Minibinder design against a Shimazuella DUF1934 protein

The target is a DUF1934 domain-containing protein from Shimazuella.

Target sequence: MLKTLYIKSTIHAVDGDHPEVIEQQFDAEFLQIEDEIQILYQEGEGEQISTVRIFSYENKMIILRNGPIRYQQTYVTGEPTLCKMELPGGQIEVVVKTHSYFRTSESISCQFTLEESNQMKLGDYQLELEWKL

Starting binder sequence: MSLEEISGIVILLLRYESKEEAENILKSVLEKMSVEEALKVLDYMENMLKQLAIFLPPNAPDVLKIVKKLKEEYRKKQ

Modelled complex:
Amino acid sequence: MLKTLYIKSTIHAVDGDHPEVIEQQFDAEFLQIEDEIQILYQEGEGEQISTVRIFSYENKMIILRNGPIRYQQTYVTGEPTLCKMELPGGQIEVVVKTHSYFRTSESISCQFTLEESNQMKLGDYQLELEWKL
Amino acid sequence: MSLEEISGIVILLLRYESKEEAENILKSVLEKMSVEEALKVLDYMENMLKQLAIFLPPNAPDVLKIVKKLKEEYRKKQ
Repeated sequence: MLKTLYIKSTIHAVDGDHPEVIEQQFDAEFLQIEDEIQILYQEGEGEQISTVRIFSYENKMIILRNGPIRYQQTYVTGEPTLCKMELPGGQIEVVVKTHSYFRTSESISCQFTLEESNQMKLGDYQLELEWKL
Repeated sequence: MSLEEISGIVILLLRYESKEEAENILKSVLEKMSVEEALKVLDYMENMLKQLAIFLPPNAPDVLKIVKKLKEEYRKKQ
């Protein structure tokens, strides 16, 4: 079922005085099987088009990007997870520390911190997904 | 410039110590090529950073702003 997906990311960098806010809108395909919600959309243009698939469960979320940039980011409250982001010619590796994850029938809210190895904090994030017919 | 080299520069910029330093590094790379090549490199970087910025290191939005700024400056040189 196609729905409009709204994504708002609020990013507080360690050295920043003001948050950065990124808002995006996609036409996304939604599939629900029991407590699993899958959200599928495409992002980018030309040769840099990628597919984003979000697996949302009651207590965790997984975001999978497949294309020229490839990664899997897992959000589990209270459990640090590793995210390896593969780019042409290199990779970026961060640890995701999820502080809260909450889902309703029409929204997802997730608060997390990203760190490098050695536990150096990079920033705090608020990710908000909202959808409607 | 190859896609691997462009991506390597993006990775370098994402680990900058200051926004000014990142911009200066990118300017120095772009000065070594034609305006037309620089715009193609900047287009590629912009698209890569857009896909990274939502779920990525906090520096990605700042680097994206720098790339967009330089792209506009280079468009004026055409």

All structures here are models, and every effect on binding is predicted from them rather than measured.

Variant 1. Y44E replaces an aromatic residue in binder helix 3 with an acid. The starting design, which serves as the baseline, has no reliable placement on the target, so Y44 has no assignable contacts. The variant ranks about level, and its placement is just as uncertain.

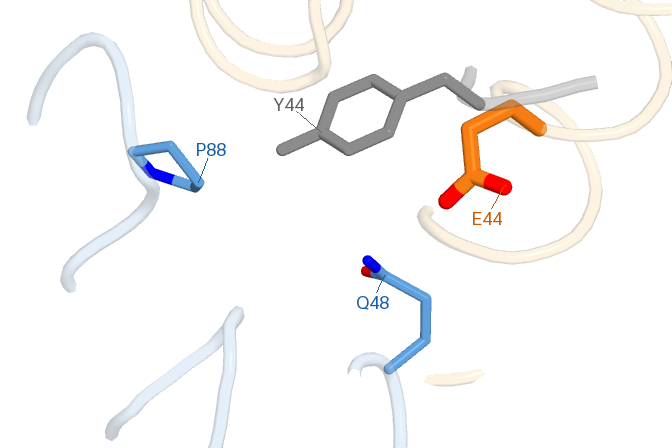
Binder Y44E with target Q48 and P88, showing the old side chain in gray, the new one in orange and the target residues in blue. In every panel, a dashed line is a polar contact in that particular model; the text follows the consensus of the predictions, so the two can differ.

Variant 2. M48N turns a hydrophobic helix 3 residue, whose partners are unknown, into a short amide. It ranks lower. Lost nonpolar surface may be the cause, but there is no dependable pose to confirm it.

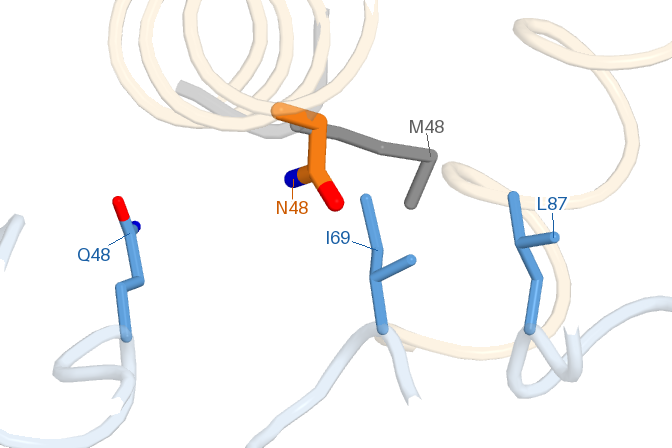
Binder M48N with target Q48, I69 and L87.

Variant 3. E4L removes a negative charge from helix 1, and Q51K adds a positive one to helix 3. Neither old residue has established contacts. The modelled interface deteriorates, and with docking still unresolved, neither change can be singled out.

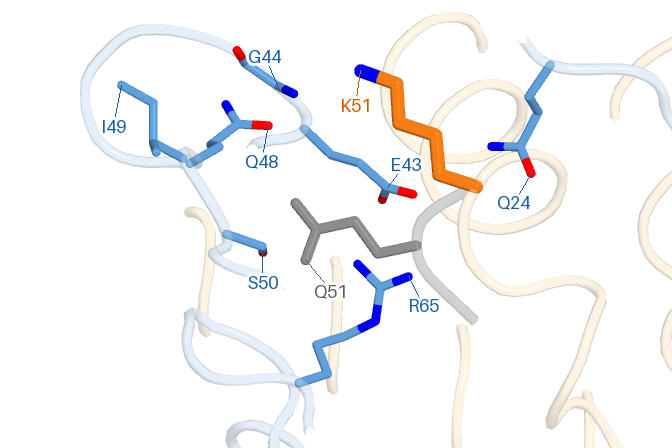
Binder Q51K with target residues including E43, Q48, S50 and R65.

Variant 4. Q51H is paired with F55N, which removes an aromatic ring from the loop after helix 3. The partners of both old residues are undefined. This variant ranks below the baseline and remains unsettled on the target, leaving the cause open.

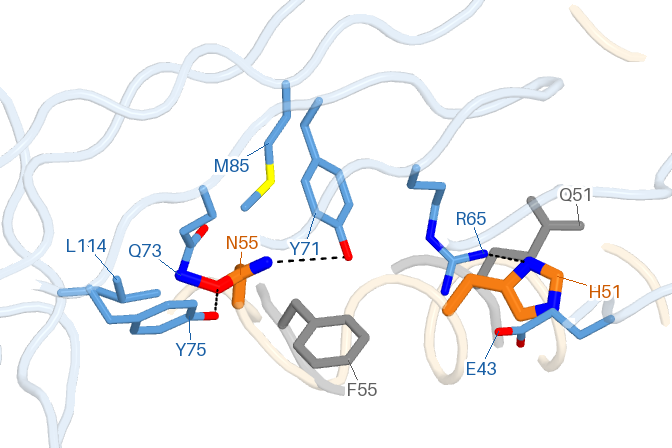
Binder F55N and Q51H with target residues including E43, R65, Y71 and Q73.

Variant 5. N47E puts an acid in place of a helix 3 amide with no known partner. The ranking hardly moves, and no convincing pose emerges.

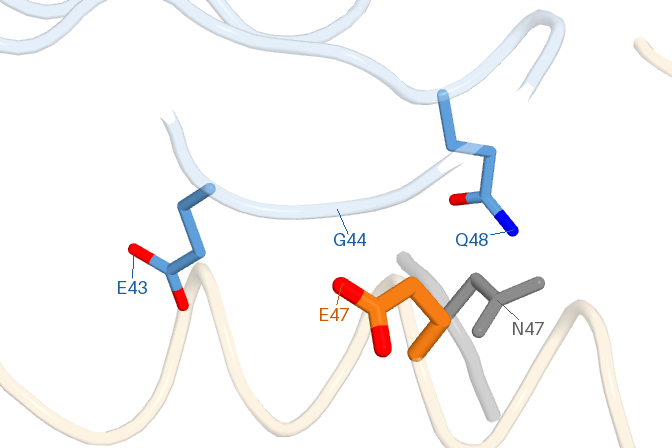
Binder N47E with target E43, G44 and Q48.

Variant 6. K65D reverses a charge in helix 4, where the lysine's contacts are undetermined. The result is essentially a tie. Since neither design docks reliably, this says little about the preferred charge.

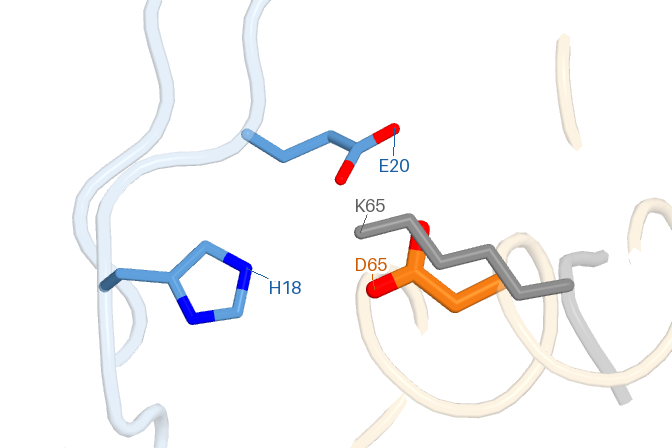
Binder K65D with target H18 and E20.

Variant 7. Y44Q and Q51N replace a ring and shorten an amide in helix 3, again without known contacts. The pair ranks lower and yields no trustworthy pose. Every variant lacking binder Q51 so far has dropped, which hints that it matters, although each carries a second change.

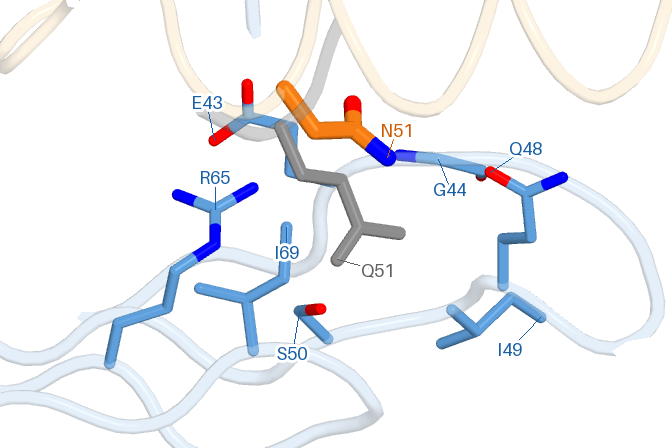
Binder Q51N with target residues including E43, Q48, S50 and R65.

Variant 8. L56R adds a long, charged side chain to the loop, while D62V removes an acid from helix 4. Neither original residue can be placed against the target. Together they leave the ranking much as it was and the pose unresolved.

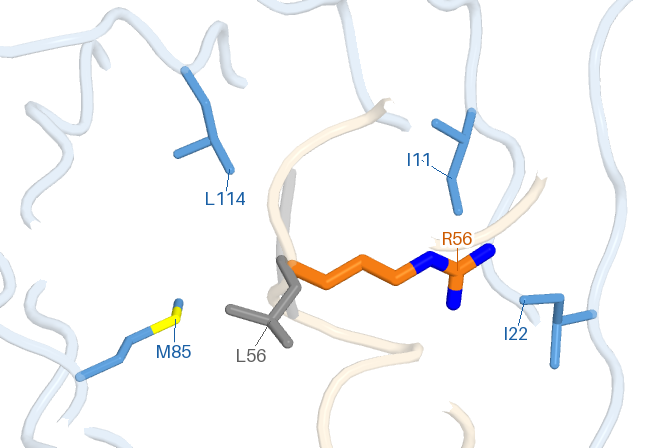
Binder L56R with target I11, I22, M85 and L114.

Variant 9. I54T replaces an isoleucine of uncertain contacts at the end of helix 3 with a smaller, polar residue. The modelled interface improves, and this becomes the baseline. T54 hydrogen-bonds to target Q24 and, through its backbone, to target S9. Threonine keeps isoleucine's branched shape while adding a hydroxyl, which probably suits these polar strand residues and helps fix the binder's position.

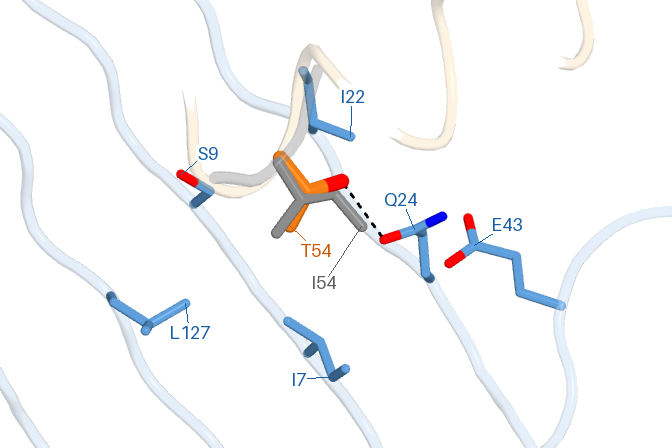
Binder I54T with target residues including S9, I22 and Q24.

Variant 10. R75E reverses the charge of a helix 4 residue that makes no consistent contact with the target. It ranks higher and is carried forward. E75 makes no lasting contact either, so the contacts do not explain the gain. An effect on overall charge or on the helix itself is possible.

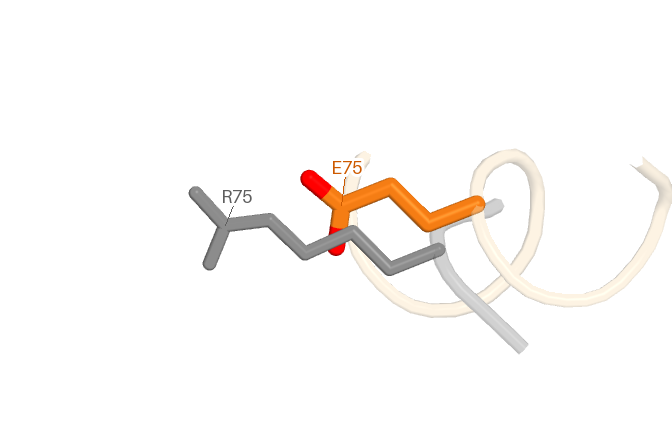
Binder R75E, with no target residue close enough to be drawn.

Variant 11. L56T shrinks a loop residue that lies against target Y71 and M85 and hydrogen-bonds through its backbone to target Y125. The variant ranks much higher and becomes the baseline. T56 keeps those interactions and adds packing against target Q73. In helix 1, binder S7 now meets target L87 and hydrogen-bonds to the backbone of target G89. A small hydroxyl-bearing side chain may fit this partly polar spot better than leucine, letting the rest of the binder settle closer.

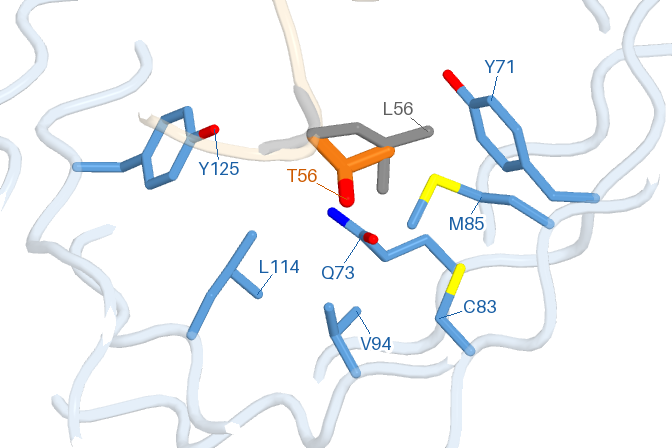
Binder L56T with target residues including Y71, Q73, M85 and Y125.

Variant 12. M48F and P57M are made together. In helix 3, M48 rests on target I69 and L87. In the loop, P57 touches target M85 and has a backbone hydrogen bond to target Y125. The modelled interface improves greatly, and both changes are kept. F48 extends its packing to target P68 and P88, while M57 retains the proline's interactions and reaches target I92. Binder L3, Y44 and Q51 also gain contacts, although binder F55 loses its backbone bond to target Y125 and T56 its packing on target Q73. Fuller coverage of hydrophobic surface is the likely benefit, but the credit cannot be divided between the changes.

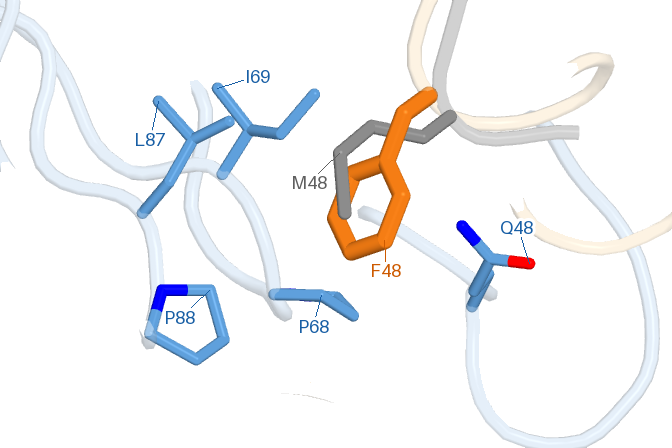
Binder M48F with target Q48, P68, I69, L87 and P88.

Variant 13. Y44E returns on the current baseline, where Y44 hydrogen-bonds to target E47 and engages target Q48 through packing and a backbone hydrogen bond. The ranking is about the same, so tyrosine stays. E44 makes only a hydrogen bond to target Q48, suggesting that the ring's contacts with this loop are dispensable.

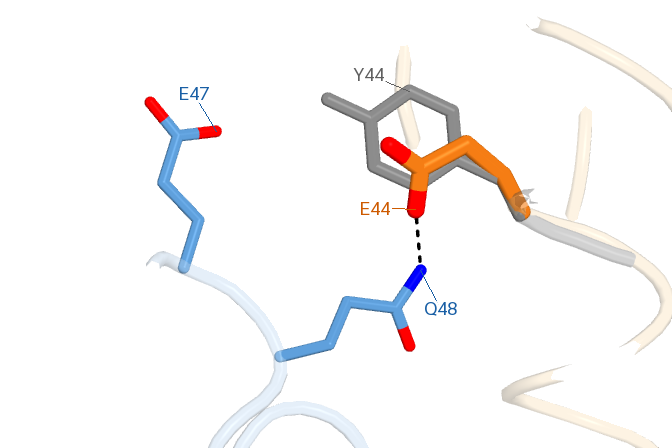
Binder Y44E with target E47 and Q48.

Variant 14. T56S removes a methyl group from the residue that sits against target Y71 and M85, with its backbone bonded to target Y125. There is no appreciable difference, and the baseline stands. S56 keeps the backbone bond and the packing on target M85, and hydrogen-bonds to target Y71 and Q73. These polar contacts may offset the lost methyl, consistent with a preference for a small hydroxyl-bearing residue.

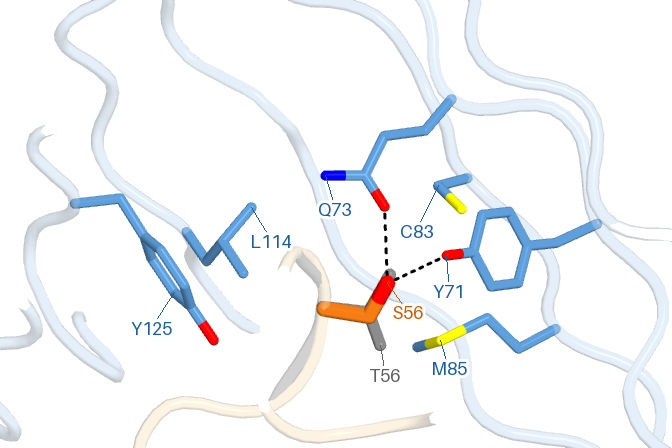
Binder T56S with target residues including Y71, Q73, M85 and Y125.

Variant 15. L14F enlarges a helix 1 residue that only grazes target I92. It ranks alongside the baseline and is not adopted. F14 packs against target M85 and I92, and binder R15 and K19 form salt bridges with target E116 and D17. Meanwhile, binder F48 loses target L87 and binder F55 loses target I7, among other shifts. The gains and losses appear to cancel.

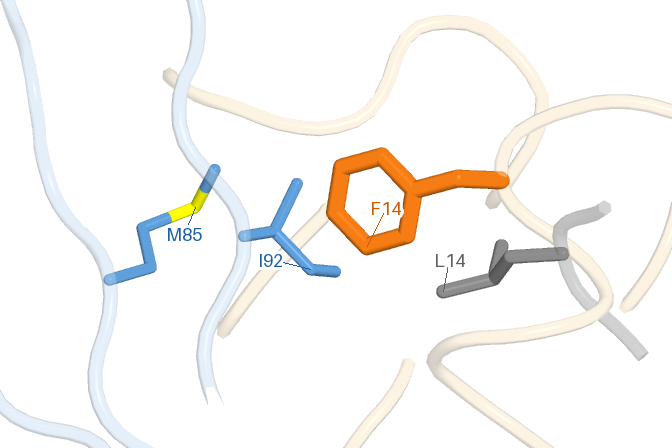
Binder L14F with target M85 and I92.

Variant 16. S7R and L14M both alter helix 1. S7 nestles against target L87 and hydrogen-bonds to the backbone of target G89, while L14 just brushes target I92. The modelled interface deteriorates sharply. R7 trades the serine's interactions for packing on target P88, and M14 makes no persistent contact. Binder L3 and E4 lose target P88 and binder I11 loses target G90, with new contacts forming elsewhere. Arginine may be too bulky for the helix to lie close to this turn, though its effect is not separated from that of L14M.

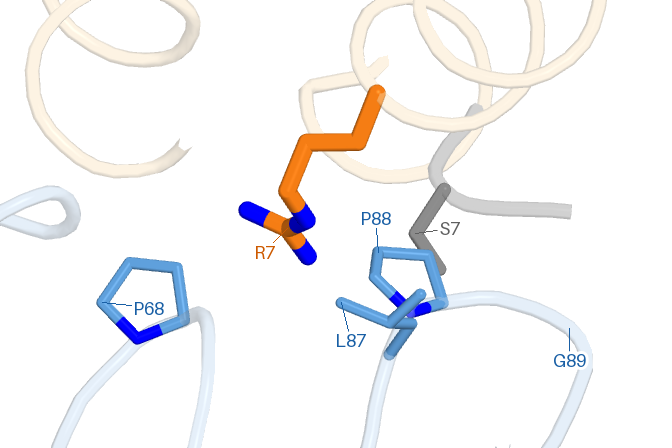
Binder S7R with target P68, L87, P88 and G89.

Variant 17. Y44W puts a larger ring in place of the tyrosine that contacts target E47 and Q48. The ranking is effectively unchanged, and Y44 remains. W44 lies across target E47, Q48 and P68 without the tyrosine's hydrogen bonds. Binder D43 and L52 gain contacts, while F48 and Q51 lose some. With an acid and either ring performing alike, this position seems permissive.

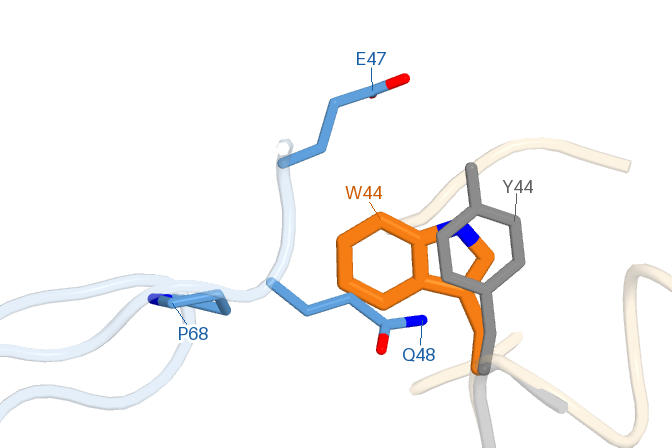
Binder Y44W with target E47, Q48 and P68.

Variant 18. M57G strips away the side chain that covers target M85 and I92, at a position whose backbone bonds to target Y125. The variant ranks lower. G57 preserves that bond but none of the packing. Binder F48 also loses target L87, while binder T56 gains a hydrogen bond to target Q73. The methionine's hydrophobic contact evidently helps in the model, and glycine may also loosen the loop.

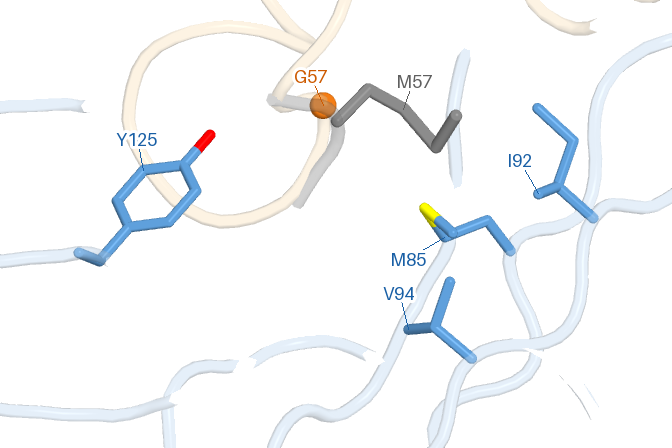
Binder M57G with target M85, I92, V94 and Y125.

Variant 19. P58L replaces the loop proline that fits among target A13, L114, L122, G123 and Y125. It ranks far lower. L58 forms a backbone hydrogen bond to target Y125 but packs only against target A13 and L122. Binder A53 loses its backbone bond to target Y125, and binder F48 loses target L87. Proline's compact ring probably both fills this site and holds the loop in shape, which hydrophobicity alone cannot do.

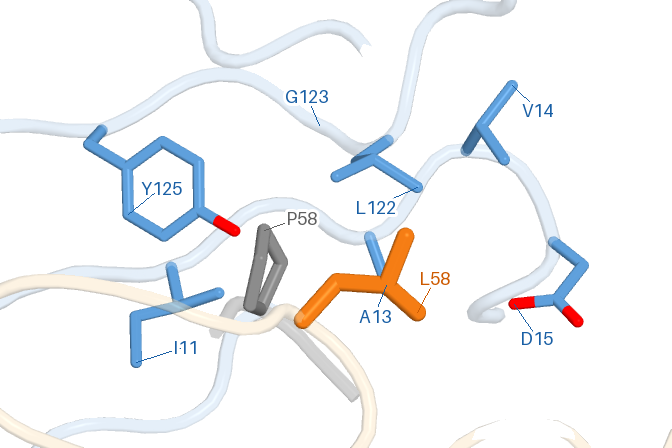
Binder P58L with target residues including A13, L122, G123 and Y125.

The best design overall is variant 12, carrying M48F, I54T, L56T, P57M and R75E. It ranks far above the start and has a confidently predicted interface.

Final binder sequence: MSLEEISGIVILLLRYESKEEAENILKSVLEKMSVEEALKVLDYMENFLKQLATFTMPNAPDVLKIVKKLKEEYEKKQ

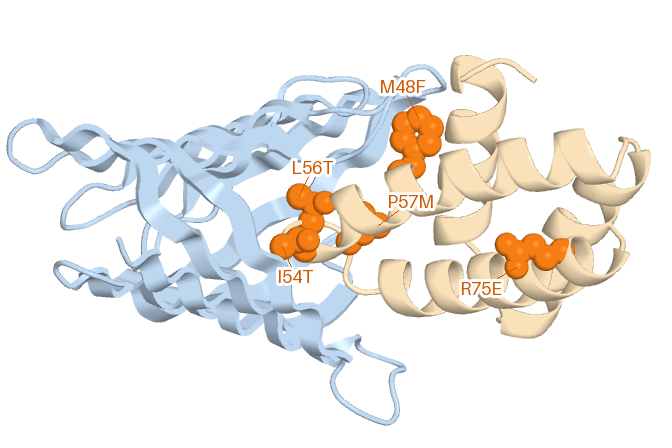
The final complex, with the target in pale blue, the binder in pale orange and side chains that differ from the start as orange spheres.

The predictions favor a binder that lays the end of helix 3 and the following loop against the target's strands, with backbone hydrogen bonds from binder A53, T56 and M57 to target Y125. They favor threonine at binder position 54 for target S9 and Q24, and threonine or serine at 56 beside target Y71 and Q73. Position 57 does better with methionine over target M85 and I92 than with glycine, and 58 does much better with proline than with leucine.

Several other preferences rest on contacts and paired changes. The models support phenylalanine at binder position 55 against target I7, I63 and L127, and glutamine at 51 for hydrogen bonds to target S50 and R65. They favor a large hydrophobic residue at 48 over target P68, I69, L87 and P88, and a small one such as serine at 7 beside target L87 and G89. Asparagine at binder position 48 and arginine at 7 are best avoided.

At the margins, binder position 44 tolerates varied side chains, phenylalanine at 14 brings no net gain, and glutamate at 75 is preferred for unclear reasons. Target E20 forms a salt bridge with binder K65 but lies near the like charge of binder D62. Both binder positions were varied only before a reliable pose existed, so their preferences remain open.